An arginine projects from a helix of histidinol-phosphatase from Actinomycetes, offering a binder both a charged tip and a long hydrocarbon stem. Here it meets a 116-residue nanobody. All structures and binding outcomes below are computed predictions, not measurements.

Target sequence: MSDDRAARIGLALRLAERAGVLSKHYFEDGTLSVQTKRDGTPVTEADREIEQTMRDAVAAHFPHDGFVGEEFPDDDGDSGYTWIVDPIDGTKSFVRGVPLYANLIALQEGDEIVFGIINMPSAGIVVHAERGKGCFRNGAPVRVSDRTTLDGAYVMATWLEDWEPEVVGDLRTQGVTVRTWGDAFGYAMVACGFADAVVDYTTQPYDLAPMPVIIEEAGGRFSSLDGRRVFNGGNGIASNGLIHEALRTYVTAPLAGHQDRRGVRL

Starting nanobody, numbered sequentially rather than by an antibody scheme: EVQLVESGGGLVQAGGSLRLFCAASGFSVSDYGIAWLRQAPGKRREWVALIEPDGSTRYADSVKDRFTISRDNAKNTVSLQMNSLKPEDTAIYFCARLDTDFFDLWGQGTQVTVSS

Here is the predicted structure of the unmutated complex.
């Protein structure tokens, strides 16, 4: 079955490349579109086309694999493999002409994410990892940063409106720089050592599915905010590992009364 | 010109059989994977069956043992024999050419309606 995993990984890489071509086409048309809608309609059409294209290809090659996406109901499978995709991650960047959106693919074997891709076609970045084989950016090996303390750390956020203002202030007092270079790009930066951590308070499983293997193979740590090693806990934190617990303490400080508001808004 | 044209759709009672045909022009069906996919109203398109250039075949679980894909190189056609039809098989059926990993050529589709 390792040859079957290798074949799936090969397809995943080609799907990411194709998704990149498709999403970049919509991205370039969206910046020139006369009919841009405020509700993200052009992005929705791109999401559906890309997800359908991936589903057709996976079904043709691996008809017994499961498939989890954003736009269509999940397909159960019985092969032990599940594809988890986010056709376009970072849709607010996408509709605003910011080239930091990504195509996300994860391959799950049993309960473990064994392969993940962050493909950023307009930025020219592909980050991928297979469990046990390291993490790569555009074919070159990468690893997380070596920072051991919060002082001087760069921490990425996606939605600052999900952050309690007190947390941002507390991190600033610790010498942390918070930047909104988030979504999948934030995780790519951490894997490459250009940022020290990323924190997301509200996520869907397909937003985070590739991140455990990518971050861990780069030598970092990925968890939910409550510290469990899961991508489907509704939130996520990734780091170089060395600052993980210190950062998690600040971002989960007793502001628990506000969790309902953060858990509802995305 | 390069195209695929489906035929053979129609109305059939549950438990019945129907044979679909996909005629290719401008290329040889033996050089590509040729697949059948289907789409019911309001549902996503789903893959049904594939025949590879080497003659090997694959099927979706929902149609396995009921449907048979075959190729006639002399007529440059691919067909889908559908037996033991169920109402949930009601859909527009498309044939499509697989170019390595992706379907790059589609027919217009043919309607199959299975009445209970």
């Amino acid at each position: 079955m390792s040859d079957d995993r290798a074949a799936r990984i090969g397809l995943a890489l080609r799907l990411a490349e194709r998704a990149g071509v498709l999403s970049k086409h919509y991205f370039e048309d969206g910046t020139l579109s006369v009919q841009t809608k405020r509700d993200g309609t052009p992005v929705t059409e791109a999401d559906r086309e890309i997800e359908q294209t991936m589903r057709d290809a996976v079904a043709a090659h691996f008809p017994h694999d499961g498939f989890v996406g954003e736009e269509f109901p999940d397909d159960d499978g019985d092969s032990g493999y599940t594809w988890i995709v986010d056709p376009i991650d970072g849709t607010k960047s996408f509709v605003r002409g910011v080239p930091l959106y990504a195509n996300l693919i994860a391959l799950q074997e049993g309960d473990e994410i064994v392969f993940g891709i962050i493909n950023m076609p307009s930025a020219g970045i592909v980050v991928h990892a297979e469990r046990g084989k390291g993490c790569f950016r555009n074919g070159a090996p990468v690893r997380v940063s070596d920072r051991t303390t919060l002082d001087g750390a760069y921490v990425m956020a996606t939605w600052l409106e999900d952050w309690e203002p007190e947390v941002v202030g507390d991190l600033r007092t610790q010498g942390v720089t918070v930047r909104t270079w988030g979504d999948a790009f934030g995780y790519a930066m951490v894997a490459c050592g250009f940022a020290d951590a990323v924190v997301d308070y509200t996520t869907q499983p397909y937003d985070l599915a590739p991140m455990p293997v990518i971050i861990e193979e780069a030598g970092g740590r990925f968890s939910s905010l409550d510290g469990r090693r899961v991508f489907n806990g509704g939130n996520g934190i990734a780091s170089n590992g060395l600052i993980h617990e210190a950062l998690r303490t600040y971002v989960t400080a007793p502001l628990a009364g506000h969790q309902d508001r953060r858990g509802v808004r995305l | 010109e390069v195209q695929l044209v489906e035929s053979g759709g129609g109305l059939v009672q549950a438990g019945g059989s129907l044979r679909l045909f996909c005629a290719a022009s401008g290329f040889s069906v033996s050089d590509y994977g040729i697949a059948w996919l289907r789409q019911a109203p309001g549902k996503r398109r789903e893959w049904v069956a594939l025949i590879e250039p080497d003659g090997s075949t694959r099927y979706a679980d929902s149609v396995k043992d009921r449907f048979t894909i075959s190729r006639d190189n002399a007529k440059n056609t691919v067909s889908l024999q559908m037996n033991s039809l169920k109402p949930e098989d009601t859909a527009i059926y498309f044939c499509a050419r697989l170019d390595t990993d992706f379907f790059d050529l589609w027919g217009q589709g043919t309607q199959v309606t299975v009445s209970s």

That arginine, target R14, lies beside L11 and L15, facing the binder's CDR3 loop. A second helical stretch of the target, Q52 to H61, meets CDR3, CDR2 and the framework. Each variant makes replacements in the parent sequence, meaning the best nanobody so far, and is compared with it.

## Variant 1: R58Y

R58Y replaces a CDR2 arginine that hydrogen-bonds to the backbone of target A60 and rests against P63. The variant is predicted to bind more weakly. Tyrosine makes no lasting target contact, probably because its rigid ring cannot reproduce arginine's flexible reach.

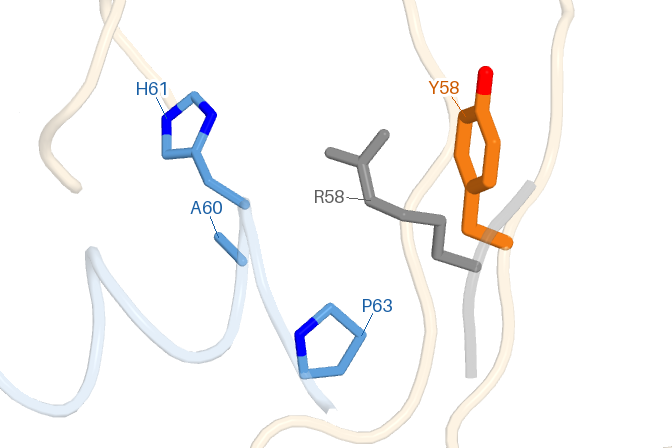
R58Y near target A60, H61 and P63, with the old side chain gray, the new one orange and target residues blue. Dashes in these pictures mark polar contacts in a single prediction; the text follows the consensus of the predictions, so the two can differ.

## Variant 2: L98H

In CDR3, L98H changes a leucine that only grazes target A60 and H61. The calculation disfavors it. Histidine does pack against A60, but that contact may not repay the cost of partly burying a polar ring.

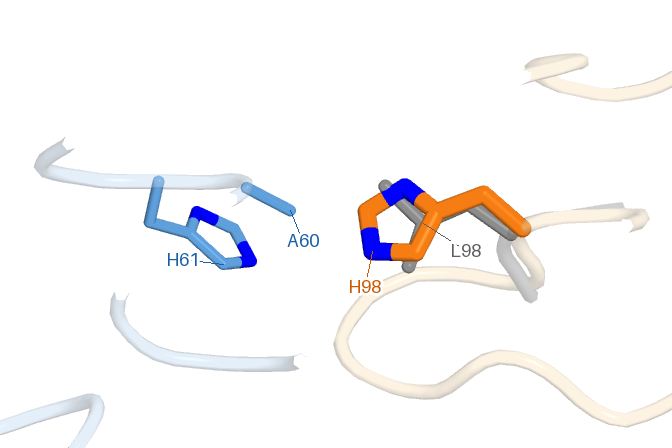
L98H beside target A60 and H61.

## Variant 3: An amide at 101

L50F and R58H alter CDR2, where L50 brushes target A60 and R58 bonds to it. They come with D101N and F102L in CDR3. Binder D101 touches target L11, forms a salt bridge with R14 and hydrogen-bonds to H61, while binder F102 lies against target L15, R18 and T53.

This variant is strongly disfavored, and no reliable bound arrangement emerges. Disrupting polar contacts in both loops could be responsible, but the four effects cannot be separated.

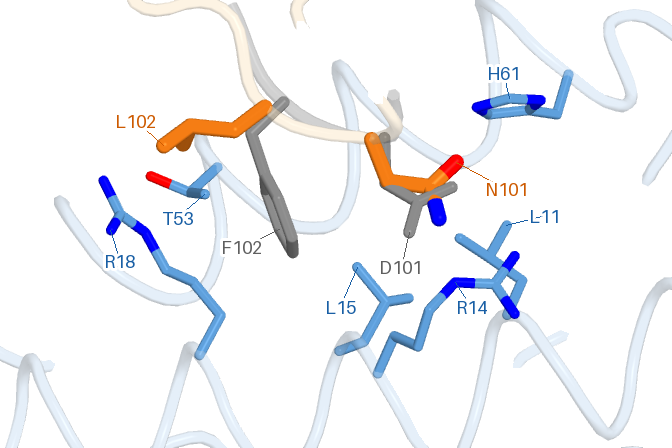
D101N and F102L overlaid on the parent pose, near target L11, R14, L15 and R18.

## Variant 4: Tryptophan at 101

R58Y and D101W change the partners of target A60 and R14. Alongside them, Y59S replaces a CDR2 tyrosine skimming target P63, and F103H a CDR3 ring resting on target D56 and A60. Predicted binding is far weaker. The pose is uncertain, and only R58Y is already known to be disfavored alone.

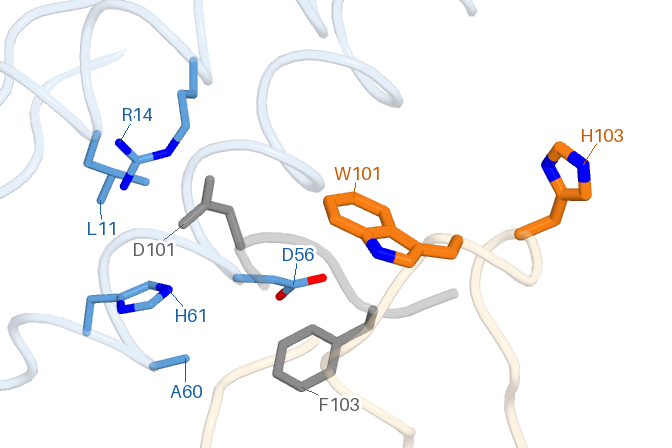
D101W and F103H overlaid on the parent pose, near target R14, D56 and A60.

## Variant 5: Charges at 50 and 98

L50R and L98D place charges where leucines brush target A60. F102A removes the ring against target L15, and F103W enlarges the one against target D56. The calculation strongly disfavors the combination and finds no dependable pose. Trading nonpolar surface for charge plausibly contributes.

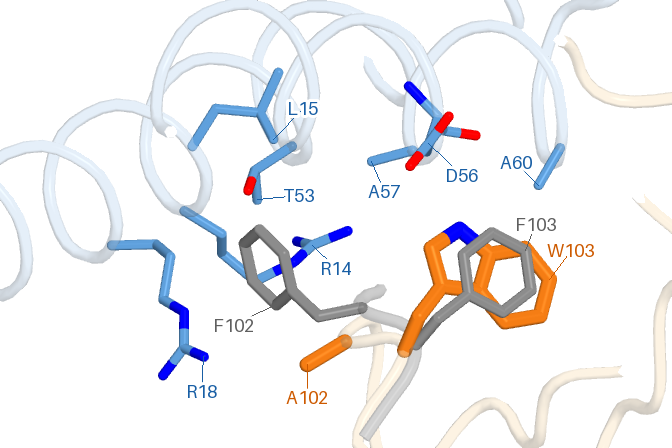
F102A and F103W overlaid on the parent pose, near target L15, R18, D56 and A60.

## Variant 6: Four CDR3 replacements

L98V, T100L, D101E and F102P alter the loop spanning target L15, R14 and H61, where binder T100 makes a backbone hydrogen bond to H61. The variant is predicted to bind much more weakly. Its placement is unresolved; proline may distort the loop, though its effect is not isolated.

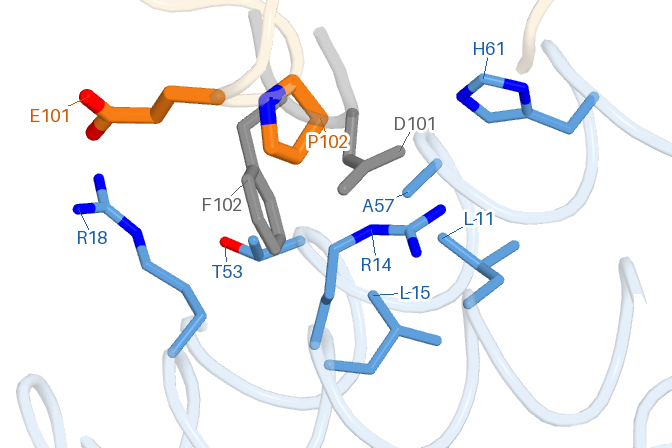
F102P and D101E overlaid on the parent pose, near target R14, L15, R18 and H61.

## Variant 7: Aromatic replacements

R58F and L98Y introduce rings beside target A60, while F102Y and F103Y add hydroxyls to rings touching target L15 and D56, respectively. The set is heavily disfavored by the calculation. No trustworthy complex remains to inspect, but phenylalanine cannot supply the side-chain hydrogen bond of binder R58.

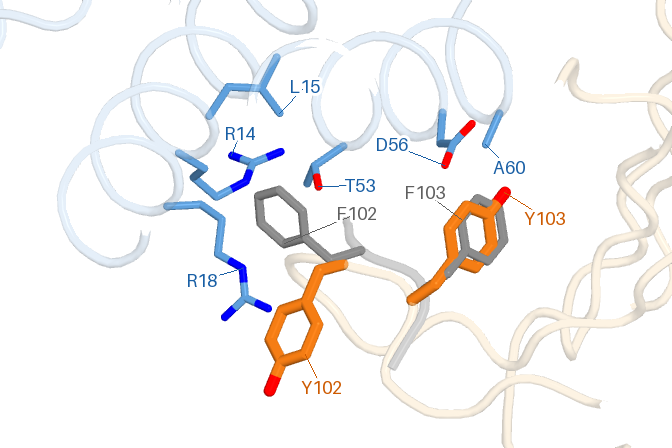
F102Y and F103Y overlaid on the parent pose, near target L15, R18, D56 and A60.

## Variant 8: Y59F and F102L

Y59F removes a hydroxyl from the residue skimming target P63, and F102L shrinks the side chain against target L15, R18 and T53. The variant is predicted to bind more tightly and becomes the parent sequence.

Binder F59 has no persistent contact, while L102 keeps target L15 and R18 but releases T53. The backbone hydrogen bond to target H61 passes from binder T100 to D101. A smaller side chain may let CDR3 settle differently, although either replacement could account for the gain.

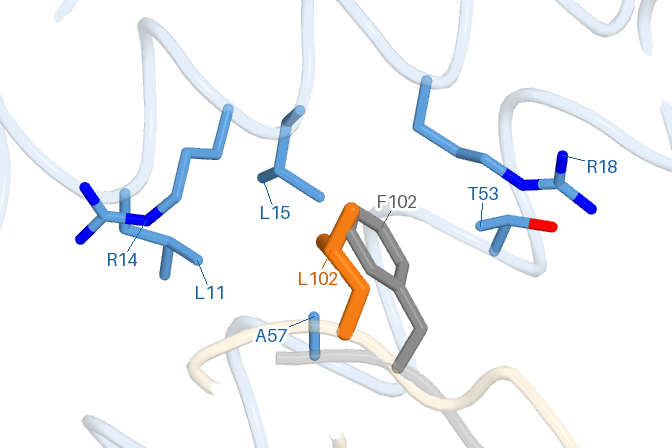
F102L among target L15, R18 and T53.

## Variant 9: Proline at 58

R58P and D101S remove side chains bonded to target A60 and R14. L98I changes a marginal contact with target H61, and L102R replaces the leucine against target L15 and R18. Modeled binding is far weaker, without a credible pose. Repulsion from the target's arginines is one possible cause among several.

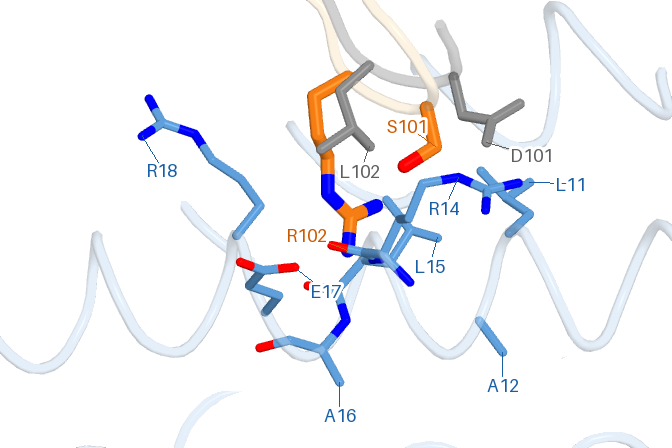
L102R and D101S overlaid on the parent pose, near target R14, L15 and R18.

## Variant 10: R58L

R58L alone replaces the arginine bonded to the backbone of target A60. The calculation strongly disfavors it, and the nanobody can no longer be placed reliably. Leucine's side chain has no hydrogen-bond donor, so this result, like R58Y, suggests that the bond anchors CDR2.

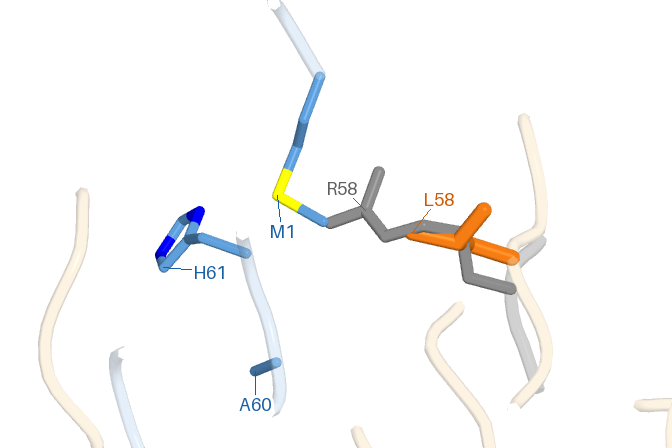
R58L beside target A60 and H61.

## Variant 11: Both loops together

L50I, R58L and F103W change three neighbors of target A60, while D101E lengthens the acid paired with target R14. The variant is expected to bind much more weakly and has no settled pose. R58L could suffice to explain this, so little can be inferred about the others.

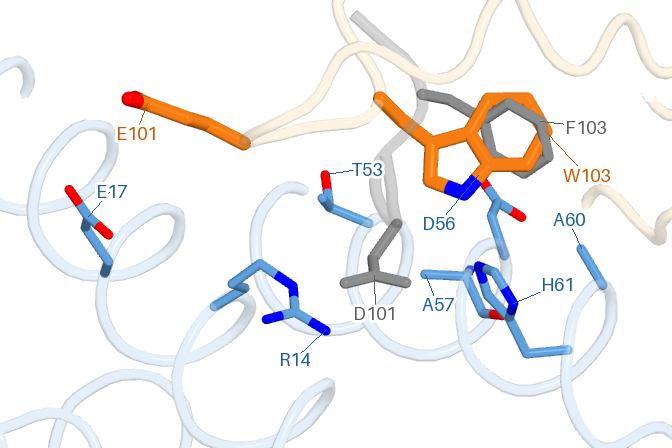
D101E and F103W overlaid on the parent pose, near target R14, D56 and A60.

## Variant 12: T100K

T100K replaces a CDR3 threonine that now only grazes target H61. It is favored by the calculation and joins the parent sequence. Lysine makes just a glancing contact with target R14, itself positively charged, so the contacts do not explain the gain.

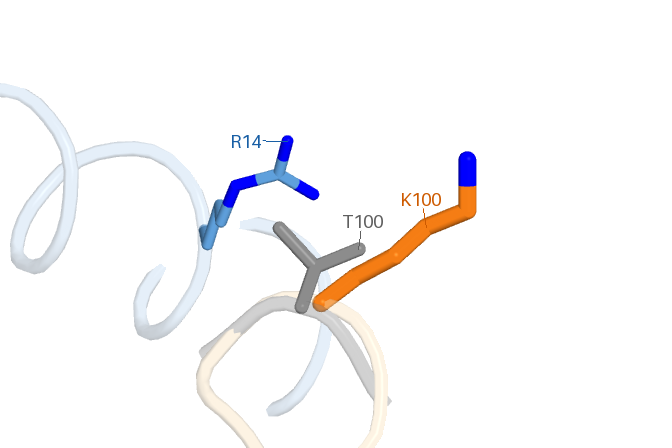
T100K beside target R14.

## Variant 13: Leucine at 101, methionine at 102

S28T in CDR1 and F59A in CDR2 change residues without stable target contacts. D101L removes the salt bridge to target R14, and L102M replaces the leucine now against target R14, L15 and R18. Predicted binding is tighter, and all four replacements are carried forward.

Binder L101 packs against target L11 as well as R14 and H61, retaining the backbone hydrogen bond to H61. Binder M102 keeps its predecessor's contacts and also reaches target A57. Broader nonpolar packing may outweigh the lost charge pair, although no single replacement can be credited.

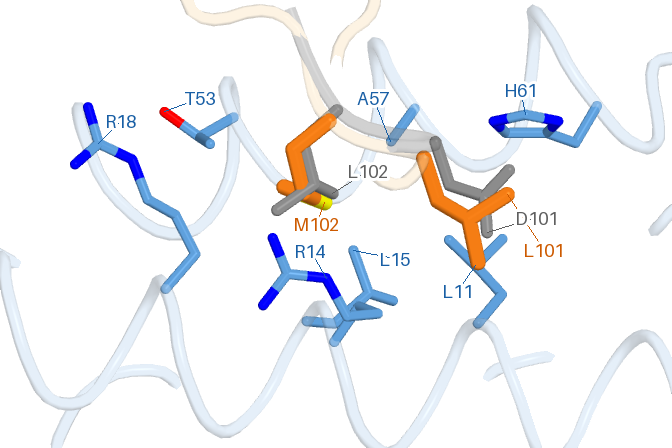
L102M and D101L among target L11, R14, L15, R18, A57 and H61.

## Variant 14: R58L and L101I

R58L removes the donor to target A60, and L101I reshapes the side chain against target L11, R14 and H61. The pair is strongly disfavored, leaving no convincing bound structure. Since R58L was already costly alone, isoleucine's own effect remains unknown.

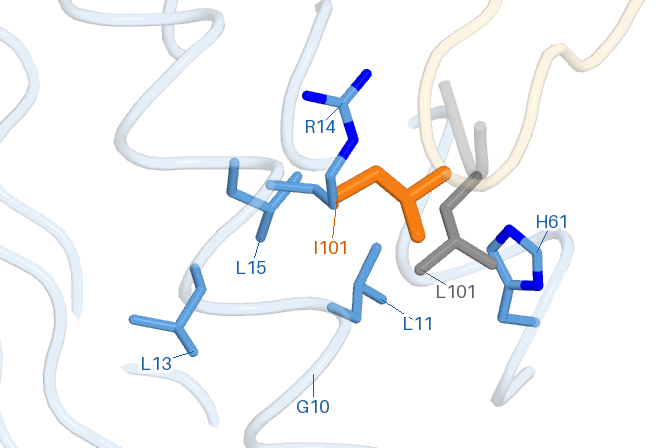
L101I overlaid on the parent pose, near target L11, R14 and H61.

## Variant 15: R58Y and K100V

R58Y again changes the partner of target A60. K100V replaces a lysine that now lies against target R14 and makes a backbone hydrogen bond to it. The variant is predicted to bind far more weakly. Its contacts are unresolved, but losing R58 probably contributes, and valine may add to the cost.

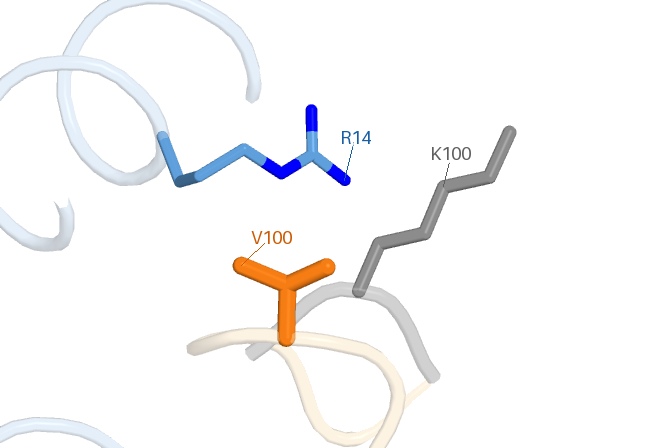
K100V overlaid on the parent pose, beside target R14.

## Variant 16: K100Q and F103W

K100Q neutralizes the lysine against target R14, and F103W enlarges the ring on target D56 and A60. The calculation strongly disfavors the pair, giving no reliable pose even with binder R58 intact. Tryptophan may crowd the helix, but glutamine could also be responsible.

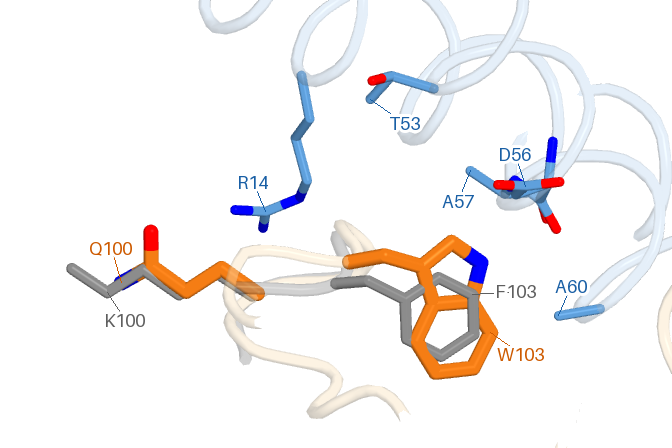
F103W and K100Q near target R14, D56 and A60.

## The resulting interface

The best design is variant 13, predicted to bind far more tightly than the start, with a confidently modeled interface. It carries S28T, Y59A, T100K, D101L and F102M.

Final sequence: EVQLVESGGGLVQAGGSLRLFCAASGFTVSDYGIAWLRQAPGKRREWVALIEPDGSTRAADSVKDRFTISRDNAKNTVSLQMNSLKPEDTAIYFCARLDKLMFDLWGQGTQVTVSS

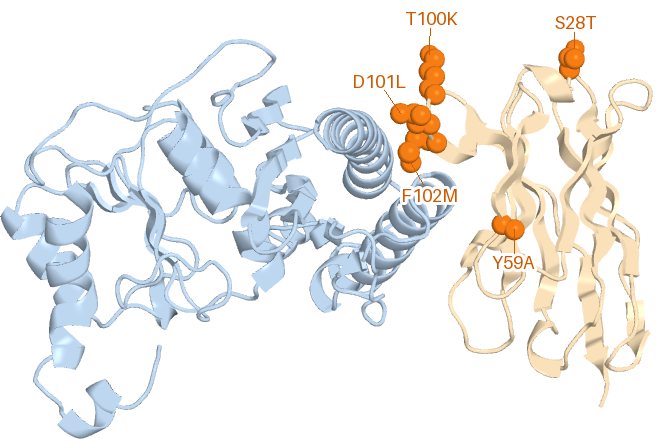
The final complex, with the target pale blue, the binder pale orange and side chains that differ from the start as orange spheres.

The modeled interface rests partly on framework residues that were never varied. Binder R44 and R45 form salt bridges with target D75 and D56, respectively. Binder L37 and W106 also meet target D56, and binder W47 covers target A59, A60 and P63.

In the binder's loops, the predictions favor arginine at 58 to reach the backbone of target A60, and lysine at 100 beside target R14. They favor nonpolar leucine and methionine at 101 and 102, tested together, against the patch formed by target L11, R14, L15 and R18; a salt bridge to R14 appears dispensable. Phenylalanine is the best-supported choice at 103, although its alternatives appear only in combinations. The predictions discourage histidine at 98 and, most consistently, any variant that gives up R58.